# A helical minibinder against a Syntrophomonadaceae zinc peptidase

The target is a Zn peptidase from Syntrophomonadaceae, possibly just one domain of it. Every structure and binding outcome here comes from computation, not experiment.

Target sequence: MAFDILRLFATRGNTMLEMYKIAERENIDIEWQDFIPPVRGIYWAPTGIPPVIWLDKSLEHNHRLLRCVMAEELGHHFTTAGNCLCRTYFNYRDRLNVSRAEYRALRWAAEYLIPKRRLQKALRAGNDTLWGLAELFDVTEEMMKFRLGLMKCT

Starting binder: MTAEEILEEIEELEEMFEEFRETGDVELGYEVREFVAEIYKEIAQSEDDEAAIQNLSDQLFDLEGEYA

The two are predicted to dock like this:
């Protein structure tokens, strides 16, 4: 069970496989975990041992949320200098009051999953519904809403 | 497990964190991380009072943050 992660990644396509390869390159361990709501994931980089990404087991069957949570945990790795500990929650309303560090990680994840050029192309092609864009990029509607907000704050 | 039993484990974990900080022993560091993971599992499986369990989860997270 804990190590069927390759089978899951093979059925989701390149972005999950790419993130797994990024974690391997960065010496980040990825493990399934049992969390209580509202926690969906943790990125923990303690002093003296490699970082770990813990992903809630409920994500195994929600592939869009899994992609978003995994990207945010990698976002913490790439946007935080030094050691850190960060939690990812069920919905983004709890994130509107989050630190700058959480915002930077979420921004990294949104830009990684929803690249600016591809989003602009989709919008020019007439894709203008939140639901349709989220389906096109295979992300949650909350992630897409956040990403669209970043476009307005140029 | 009961909230009291989990709290005893968190107190034991805190001692292990202190030893890890003092020694820098990498194997102890992995043991600490594994223990944290086990305690999260016990919290998730506990049938004790929800408020107590939530407090333990926050307490464990705060302890991890001391080592970030």
């Amino acid at each position: 069970m804990a190590f069927d992660i390759l089978r899951l990644f093979a059925t989701r396509g390149n972005t999950m496989l790419e993130m797994y390869k990024i974690a391997e390159r960065e010496n980040i361990d990825i493990e399934w975990q049992d969390f209580i709501p509202p926690v969906r994931g943790i990125y923990w980089a303690p002093t003296g041992i490699p970082p770990v990404i813990w992903l809630d087991k409920s994500l195994e069957h929600n592939h869009r949320l899994l992609r978003c949570v995994m990207a945010e945990e990698l976002g913490h790795h790439f946007t935080t200098a030094g050691n850190c500990l960060c939690r990812t929650y069920f919905n983004y309303r709890d994130r509107l009051n989050v630190s700058r560090a959480e915002y930077r990680a979420l921004r990294w994840a949104a830009e990684y999953l929803i690249p600016k050029r591809r989003l602009q192309k989709a919008l020019r092609a007439g894709n203008d519904t939140l639901w349709g864009l989220a389906e096109l990029f295979d992300v949650t509607e909350e992630m897409m809403k956040f990403r669209l907000g970043l476009m307005k704050c140029t | 497990m009961t909230a009291e039993e989990i709290l005893e484990e968190i107190e034991e974990l805190e001692e292990m964190f202190e030893e890890f900080r003092e020694t820098g022993d990498v194997e102890l560091g992995y043991e600490v991380r594994e223990f944290v993971a086990e305690i999260y599992k016990e919290i998730a499986q506990s049938e004790d009072d929800e408020a107590a369990i939530q407090n333990l989860s926050d307490q464990l997270f705060d302890l991890e943050g001391e080592y970030a």

The binder has 68 residues in three helices and lies across the target's strands and neighboring loops. Helix 1 reaches target Trp44 and Gly48. Helix 2 covers target Trp44 and Trp54, with binder Arg33 forming salt bridges to target Asp29 and Glu31. Helix 3 runs from target Ile36 to the strand carrying Leu85 and Arg87. Each round modifies the template, the best design so far.

## The rim near target Gln33 and Ile36

Round 1 changes binder glutamine 54 to threonine in helix 3, where the glutamine grazes target Ile36 and Pro37. Upon this substitution, the complex is predicted to form as readily as before. Threonine brushes only Ile36, suggesting that the glutamine contributes little. The template stays.

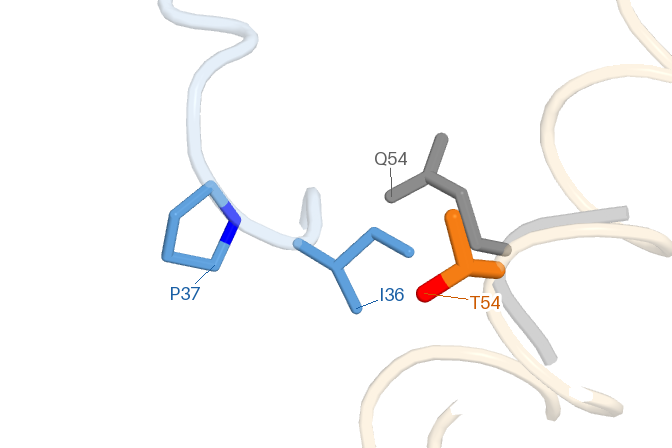
Binder glutamine 54 to threonine beside target Ile36 and Pro37, with the old side chain gray, the new one orange and target residues blue. Here and below, any dashes link polar atoms that lie close in one sampled model; only those that persist from model to model count as bonds in the text.

Round 2 changes binder lysine 41 to threonine in helix 2. The lysine only skims target Gln33 and Asp34. In terms of predicted binding, this is an improvement over the template. Threonine hydrogen-bonds to target Gln33, and its short side chain probably holds a polar group in place better than flexible lysine does. Thr41 is carried forward.

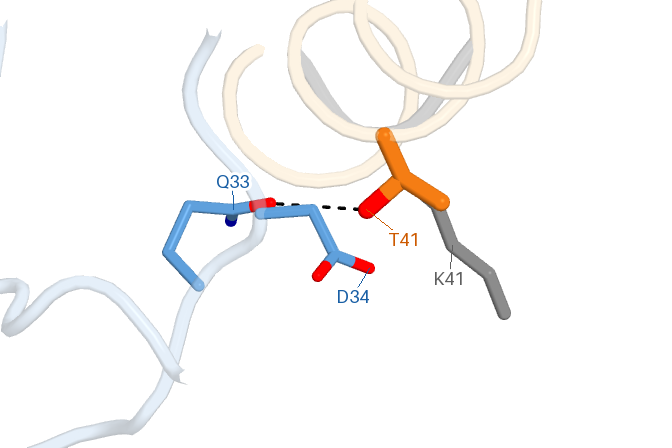
Binder lysine 41 to threonine, with target Gln33 and Asp34.

Round 3 changes binder alanine 37 to phenylalanine in helix 2. The alanine rests on target Trp54 and makes a backbone hydrogen bond to target Gln33. Against the template, modelled binding is weaker. The ring keeps both interactions and adds packing on target Glu31, Trp32 and Gln33, but binder Arg33 loses its salt bridge to Glu31. The added bulk may crowd that charge pair, and Ala37 stays.

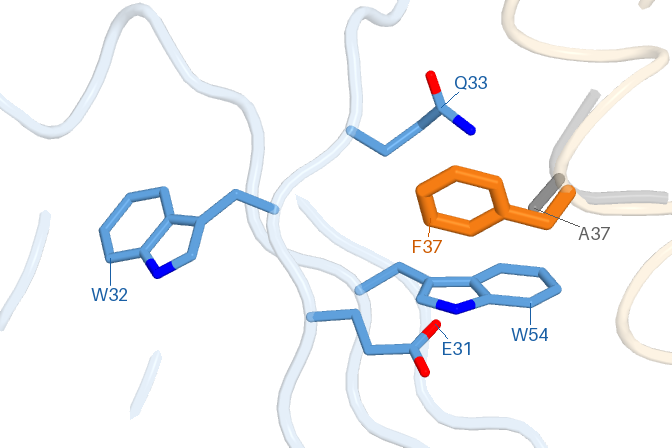
Binder alanine 37 to phenylalanine, with target Glu31, Trp32, Gln33 and Trp54.

## Around target Trp44 and the flanking loops

Round 4 changes binder arginine 33 to tyrosine in helix 2 and glutamate 64 to tyrosine in helix 3. Besides its salt bridges, the arginine lies against target Trp44, Ile49, Val52 and Trp54 and hydrogen-bonds to the Pro50 backbone. The glutamate touches target Trp44 and Leu85. The variant's predicted grip loosens sharply. No reliable bound arrangement emerges, so its contacts are unknown. Losing the arginine's charge is a plausible cause, but the substitutions are not tested separately, and both are dropped.

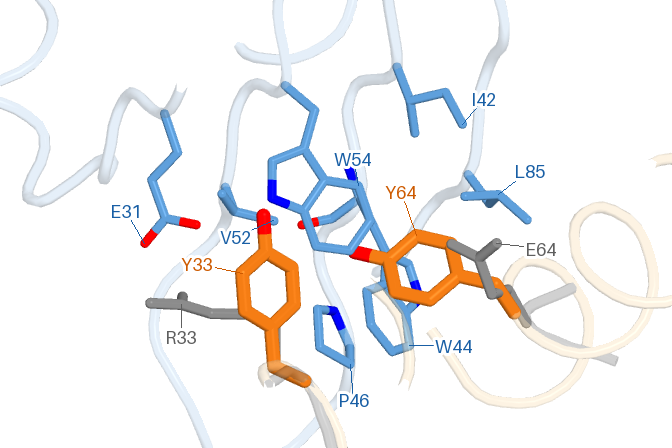
Binder arginine 33 to tyrosine and glutamate 64 to tyrosine, laid onto the earlier design's pose, with target residues including Glu31, Trp44, Trp54 and Leu85.

Round 5 changes binder isoleucine 53 to leucine in helix 3, where it just reaches target Ile36. The variant comes out level in predicted affinity. Leucine makes the same faint contact, as one might expect from a side chain of equal size and similar chemistry. Ile53 remains.

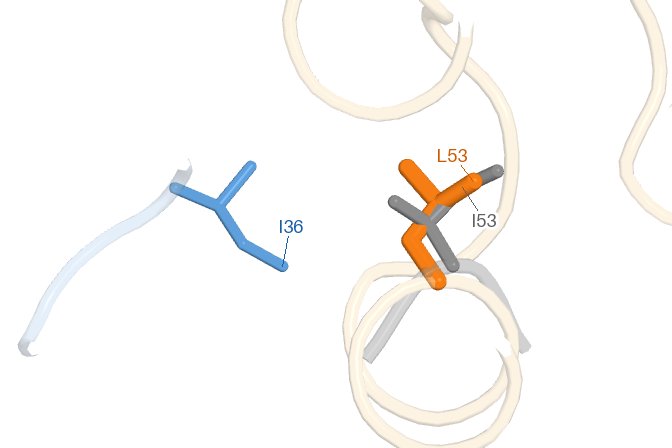
Binder isoleucine 53 to leucine, with target Ile36.

Round 6 changes binder phenylalanine 20 to tryptophan in helix 1. The phenylalanine sits against target Gly48. Computationally, the binder carrying tryptophan binds favorably compared with the template. The larger ring lies on target Pro46 and Ile49, which likely offer more nonpolar surface than the glycine. Binder Ala68 loses contact with target Cys84, but Trp20 joins the template.

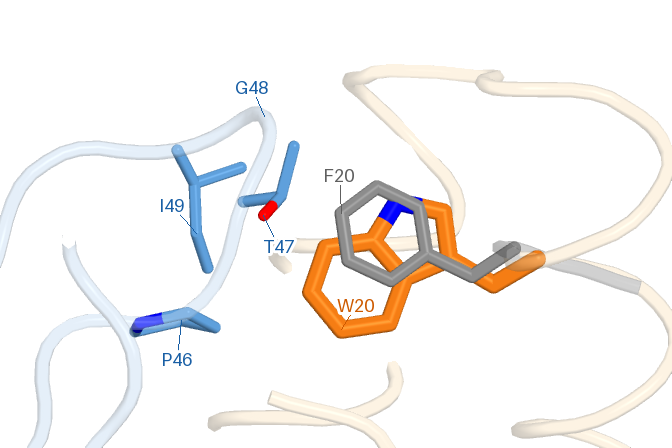
Binder phenylalanine 20 to tryptophan, with target Pro46, Thr47, Gly48 and Ile49.

## The strand face near target Ile42

Round 7 changes binder tyrosine 40 to phenylalanine in helix 2 and glutamate 64 to alanine in helix 3. In this template the tyrosine contacts target Gln33, Phe35 and Ile42, and the glutamate contacts target Trp44. With both substitutions, the complex is predicted to form more readily.

Phe40 keeps the tyrosine's partners and also reaches target Trp54, while Ala64 stays against Trp44 and gains a backbone hydrogen bond to it. Binder Phe61 picks up target Val39, and binder Ala68 regains Cys84. Removing a hydroxyl and a charge may let these largely nonpolar surfaces settle closer, though neither substitution can be credited alone. Both are kept.

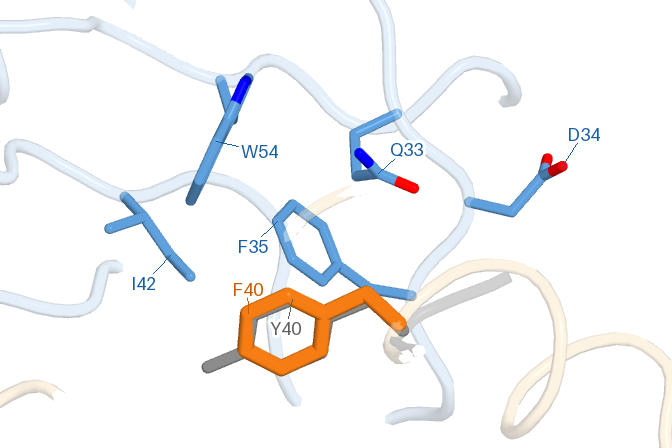
Binder tyrosine 40 to phenylalanine, with target Gln33, Asp34, Phe35, Ile42 and Trp54.

## Helix 3 and the loop before it

Round 8 changes binder glutamine 54 to glutamate and serine 57 to leucine. In helix 3, the glutamine grazes target Ile36 and Pro37, and the serine rests on Ile36. For predicted binding, the pair is a step backward from the template. Glu54 still brushes Ile36 and Leu57 lies against it, so the contacts do not explain the loss or assign it to either substitution. Neither is kept.

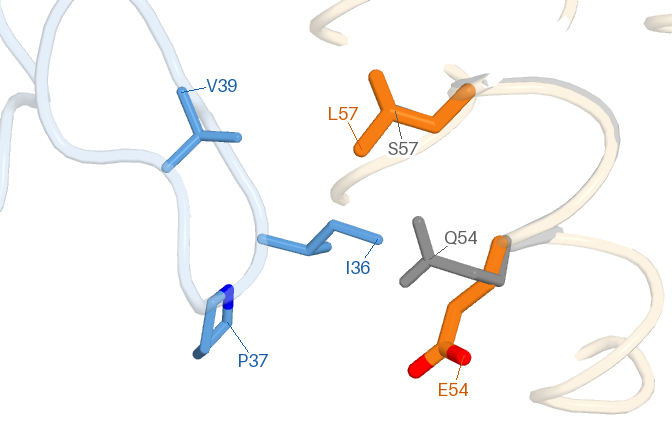
Binder serine 57 to leucine and glutamine 54 to glutamate, with target Ile36, Pro37 and Val39.

Round 9 changes binder isoleucine 53 to phenylalanine, at the marginal contact with target Ile36. Relative to the template, computed binding is weaker. The ring gains no new partner, and binder Ala64 loses its hydrogen bond to target Trp44. Since leucine is tolerated here, the bulkier ring may disturb how helix 3 sits. Ile53 stays.

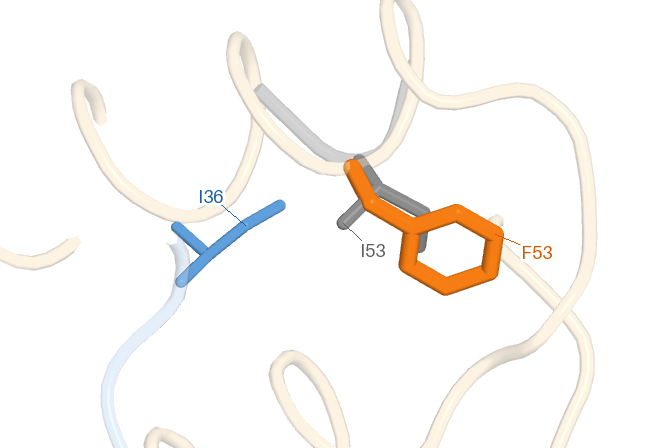
Binder isoleucine 53 to phenylalanine, with target Ile36.

Round 10 changes binder aspartate 49 to asparagine in the loop and glutamate 66 to proline near the end of helix 3. Neither original residue has a lasting target contact. The modelled grip neither tightens nor loosens. The new residues also stay clear of the target. Binder Ala68 gains target Leu85, while binder Phe40 loses target Trp54 and binder Ala64 loses its hydrogen bond, so that bond alone seems not to decide an outcome. The template is unchanged.

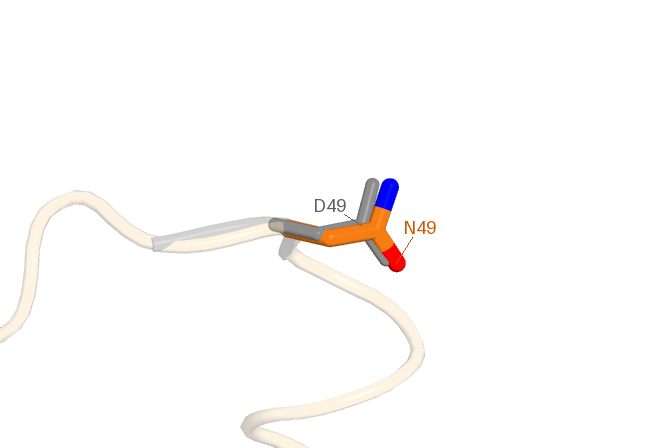
Binder aspartate 49 to asparagine, with no target residue near enough to be drawn.

## From target Gln33 across to Arg87

Round 11 changes binder phenylalanine 40 to glutamate. The ring lies among target Gln33, Phe35, Ile42 and Trp54. This variant shows a loss in predicted affinity. Glutamate retains only Gln33 and Phe35, and binder Phe61 loses target Val39, although binder Asp58 gains a salt bridge to target Arg87. A carboxylate is probably a poor substitute for a ring on this hydrophobic patch. Phe40 stays.

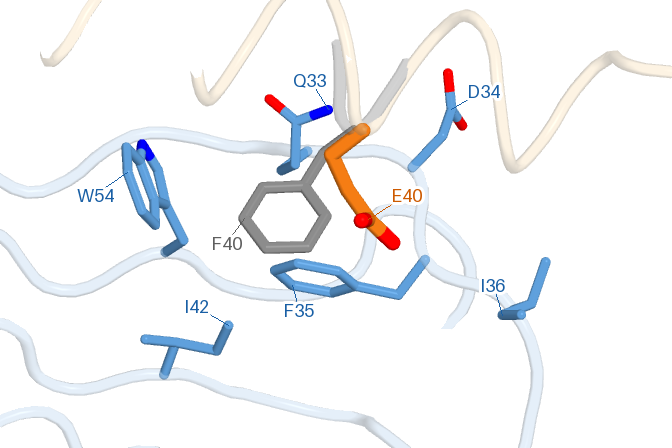
Binder phenylalanine 40 to glutamate, with target residues including Gln33, Phe35, Ile42 and Trp54.

Round 12 changes binder aspartate 49 to asparagine on its own, in the loop that sits off the interface. Computationally, this binder binds comparably to the template. Asparagine finds no steady partner either, so the charge here appears unimportant. Asp49 remains.

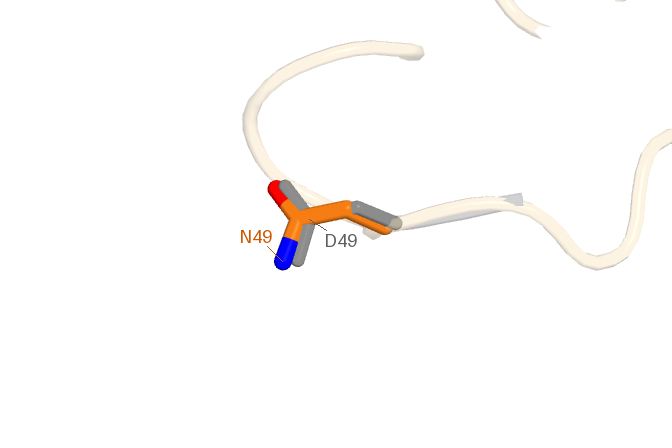
Binder aspartate 49 to asparagine, too far from the target for any of its residues to be drawn.

Round 13 changes binder phenylalanine 61 to glutamate in helix 3. The ring covers target Val39, Ile42, Leu85 and Arg87. After the substitution, the complex is expected to form about as readily. Glutamate gives up the hydrophobic contacts but forms a salt bridge with Arg87, and binder Ala68 gains target Asn83. The charge pair may offset the lost packing. Phe61 remains in the template.

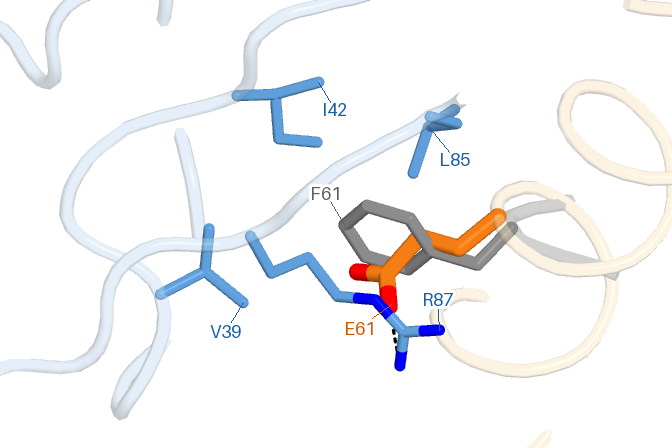
Binder phenylalanine 61 to glutamate, with target Val39, Ile42, Leu85 and Arg87.

Round 14 changes binder threonine 41 to valine, at the residue that hydrogen-bonds to target Gln33. In predicted binding, this is a step back from the template. Valine only skims target Gln33 and Asp34, as lysine did. It has nearly threonine's shape but no hydroxyl, which points to the hydrogen bond as the source of threonine's advantage. Thr41 stays.

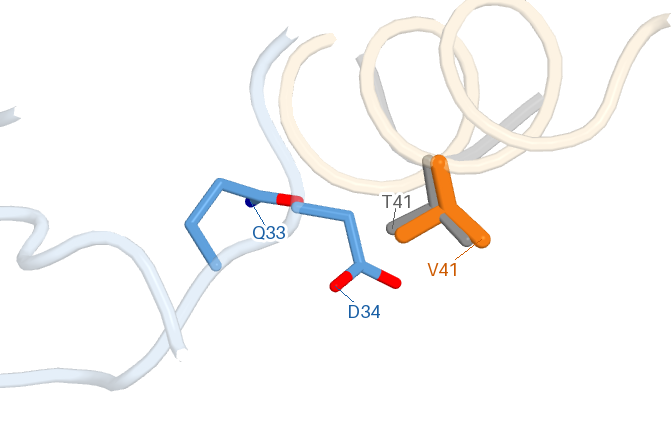
Binder threonine 41 to valine, with target Gln33 and Asp34.

Round 15 changes binder glutamine 54 to tyrosine and phenylalanine 61 to leucine. The glutamine grazes target Ile36 and Pro37, and the phenylalanine covers target Val39, Ile42, Leu85 and Arg87. Variant and template are equivalent in predicted binding. Tyr54 settles on Ile36, and Leu61 keeps all the ring's partners but Val39. Binder Asp58 and Asp62 gain salt bridges to Arg87, and binder Ala68 reaches target Asn83. These shifts may cancel out, and the template stands.

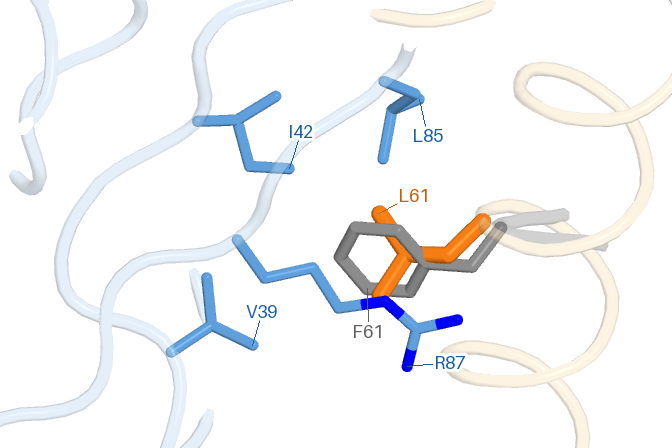
Binder phenylalanine 61 to leucine, with target Val39, Ile42, Leu85 and Arg87.

Round 16 changes binder alanine 64 to lysine. The alanine rests on target Trp44 and hydrogen-bonds to it through the backbone. The variant's computed grip loosens. Lysine touches target Trp44, Trp54 and Leu85, but the hydrogen bond disappears and binder Phe40 loses Trp54. Binder Asp58 gains a salt bridge to target Arg87. A long, charged side chain probably fits poorly against these nonpolar residues, and Ala64 stays.

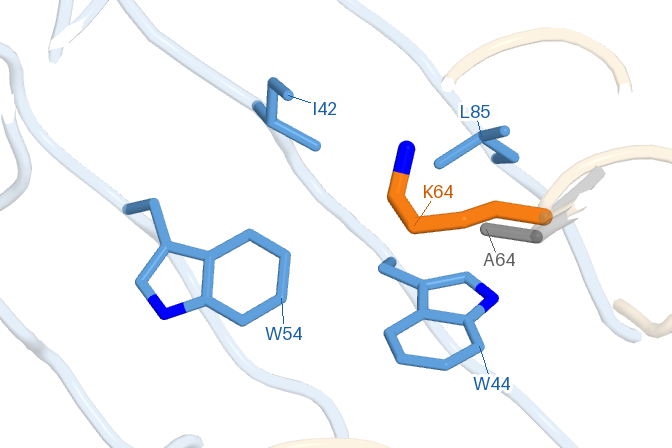
Binder alanine 64 to lysine, with target Ile42, Trp44, Trp54 and Leu85.

## The resulting interface

The best design is the template from round 7, carrying Trp20, Phe40, Thr41 and Ala64. Its interface is modelled with confidence, and its predicted binding is far better than that of the starting design.

Final binder: MTAEEILEEIEELEEMFEEWRETGDVELGYEVREFVAEIFTEIAQSEDDEAAIQNLSDQLFDLAGEYA

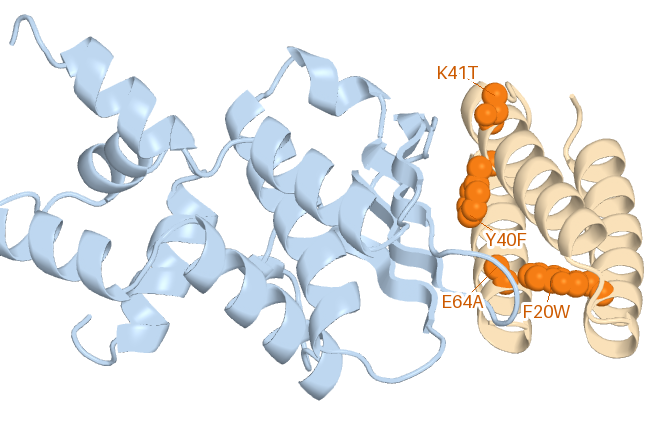
The whole final complex, with the target pale blue, the binder pale orange and the side chains that differ from the start as orange spheres.

The predictions favor nonpolar cover over target Phe35, Ile42, Trp44 and Trp54, with polar partners at the edges. On the binder, that means phenylalanine at 40 together with alanine at 64, tryptophan at 20 against target Pro46 and Ile49, and threonine at 41 to hydrogen-bond with target Gln33. They also favor keeping a small residue at 37 and leaving Arg33 paired with target Asp29 and Glu31, although that arginine is never tested alone.

Binder position 61 accepts either hydrophobic packing or an acid facing target Arg87, and position 49 takes aspartate or asparagine equally well. The predictions disfavor phenylalanine at 37 or 53, glutamate at 40, valine at 41, lysine at 64, Glu54 combined with Leu57, and especially tyrosines at both 33 and 64.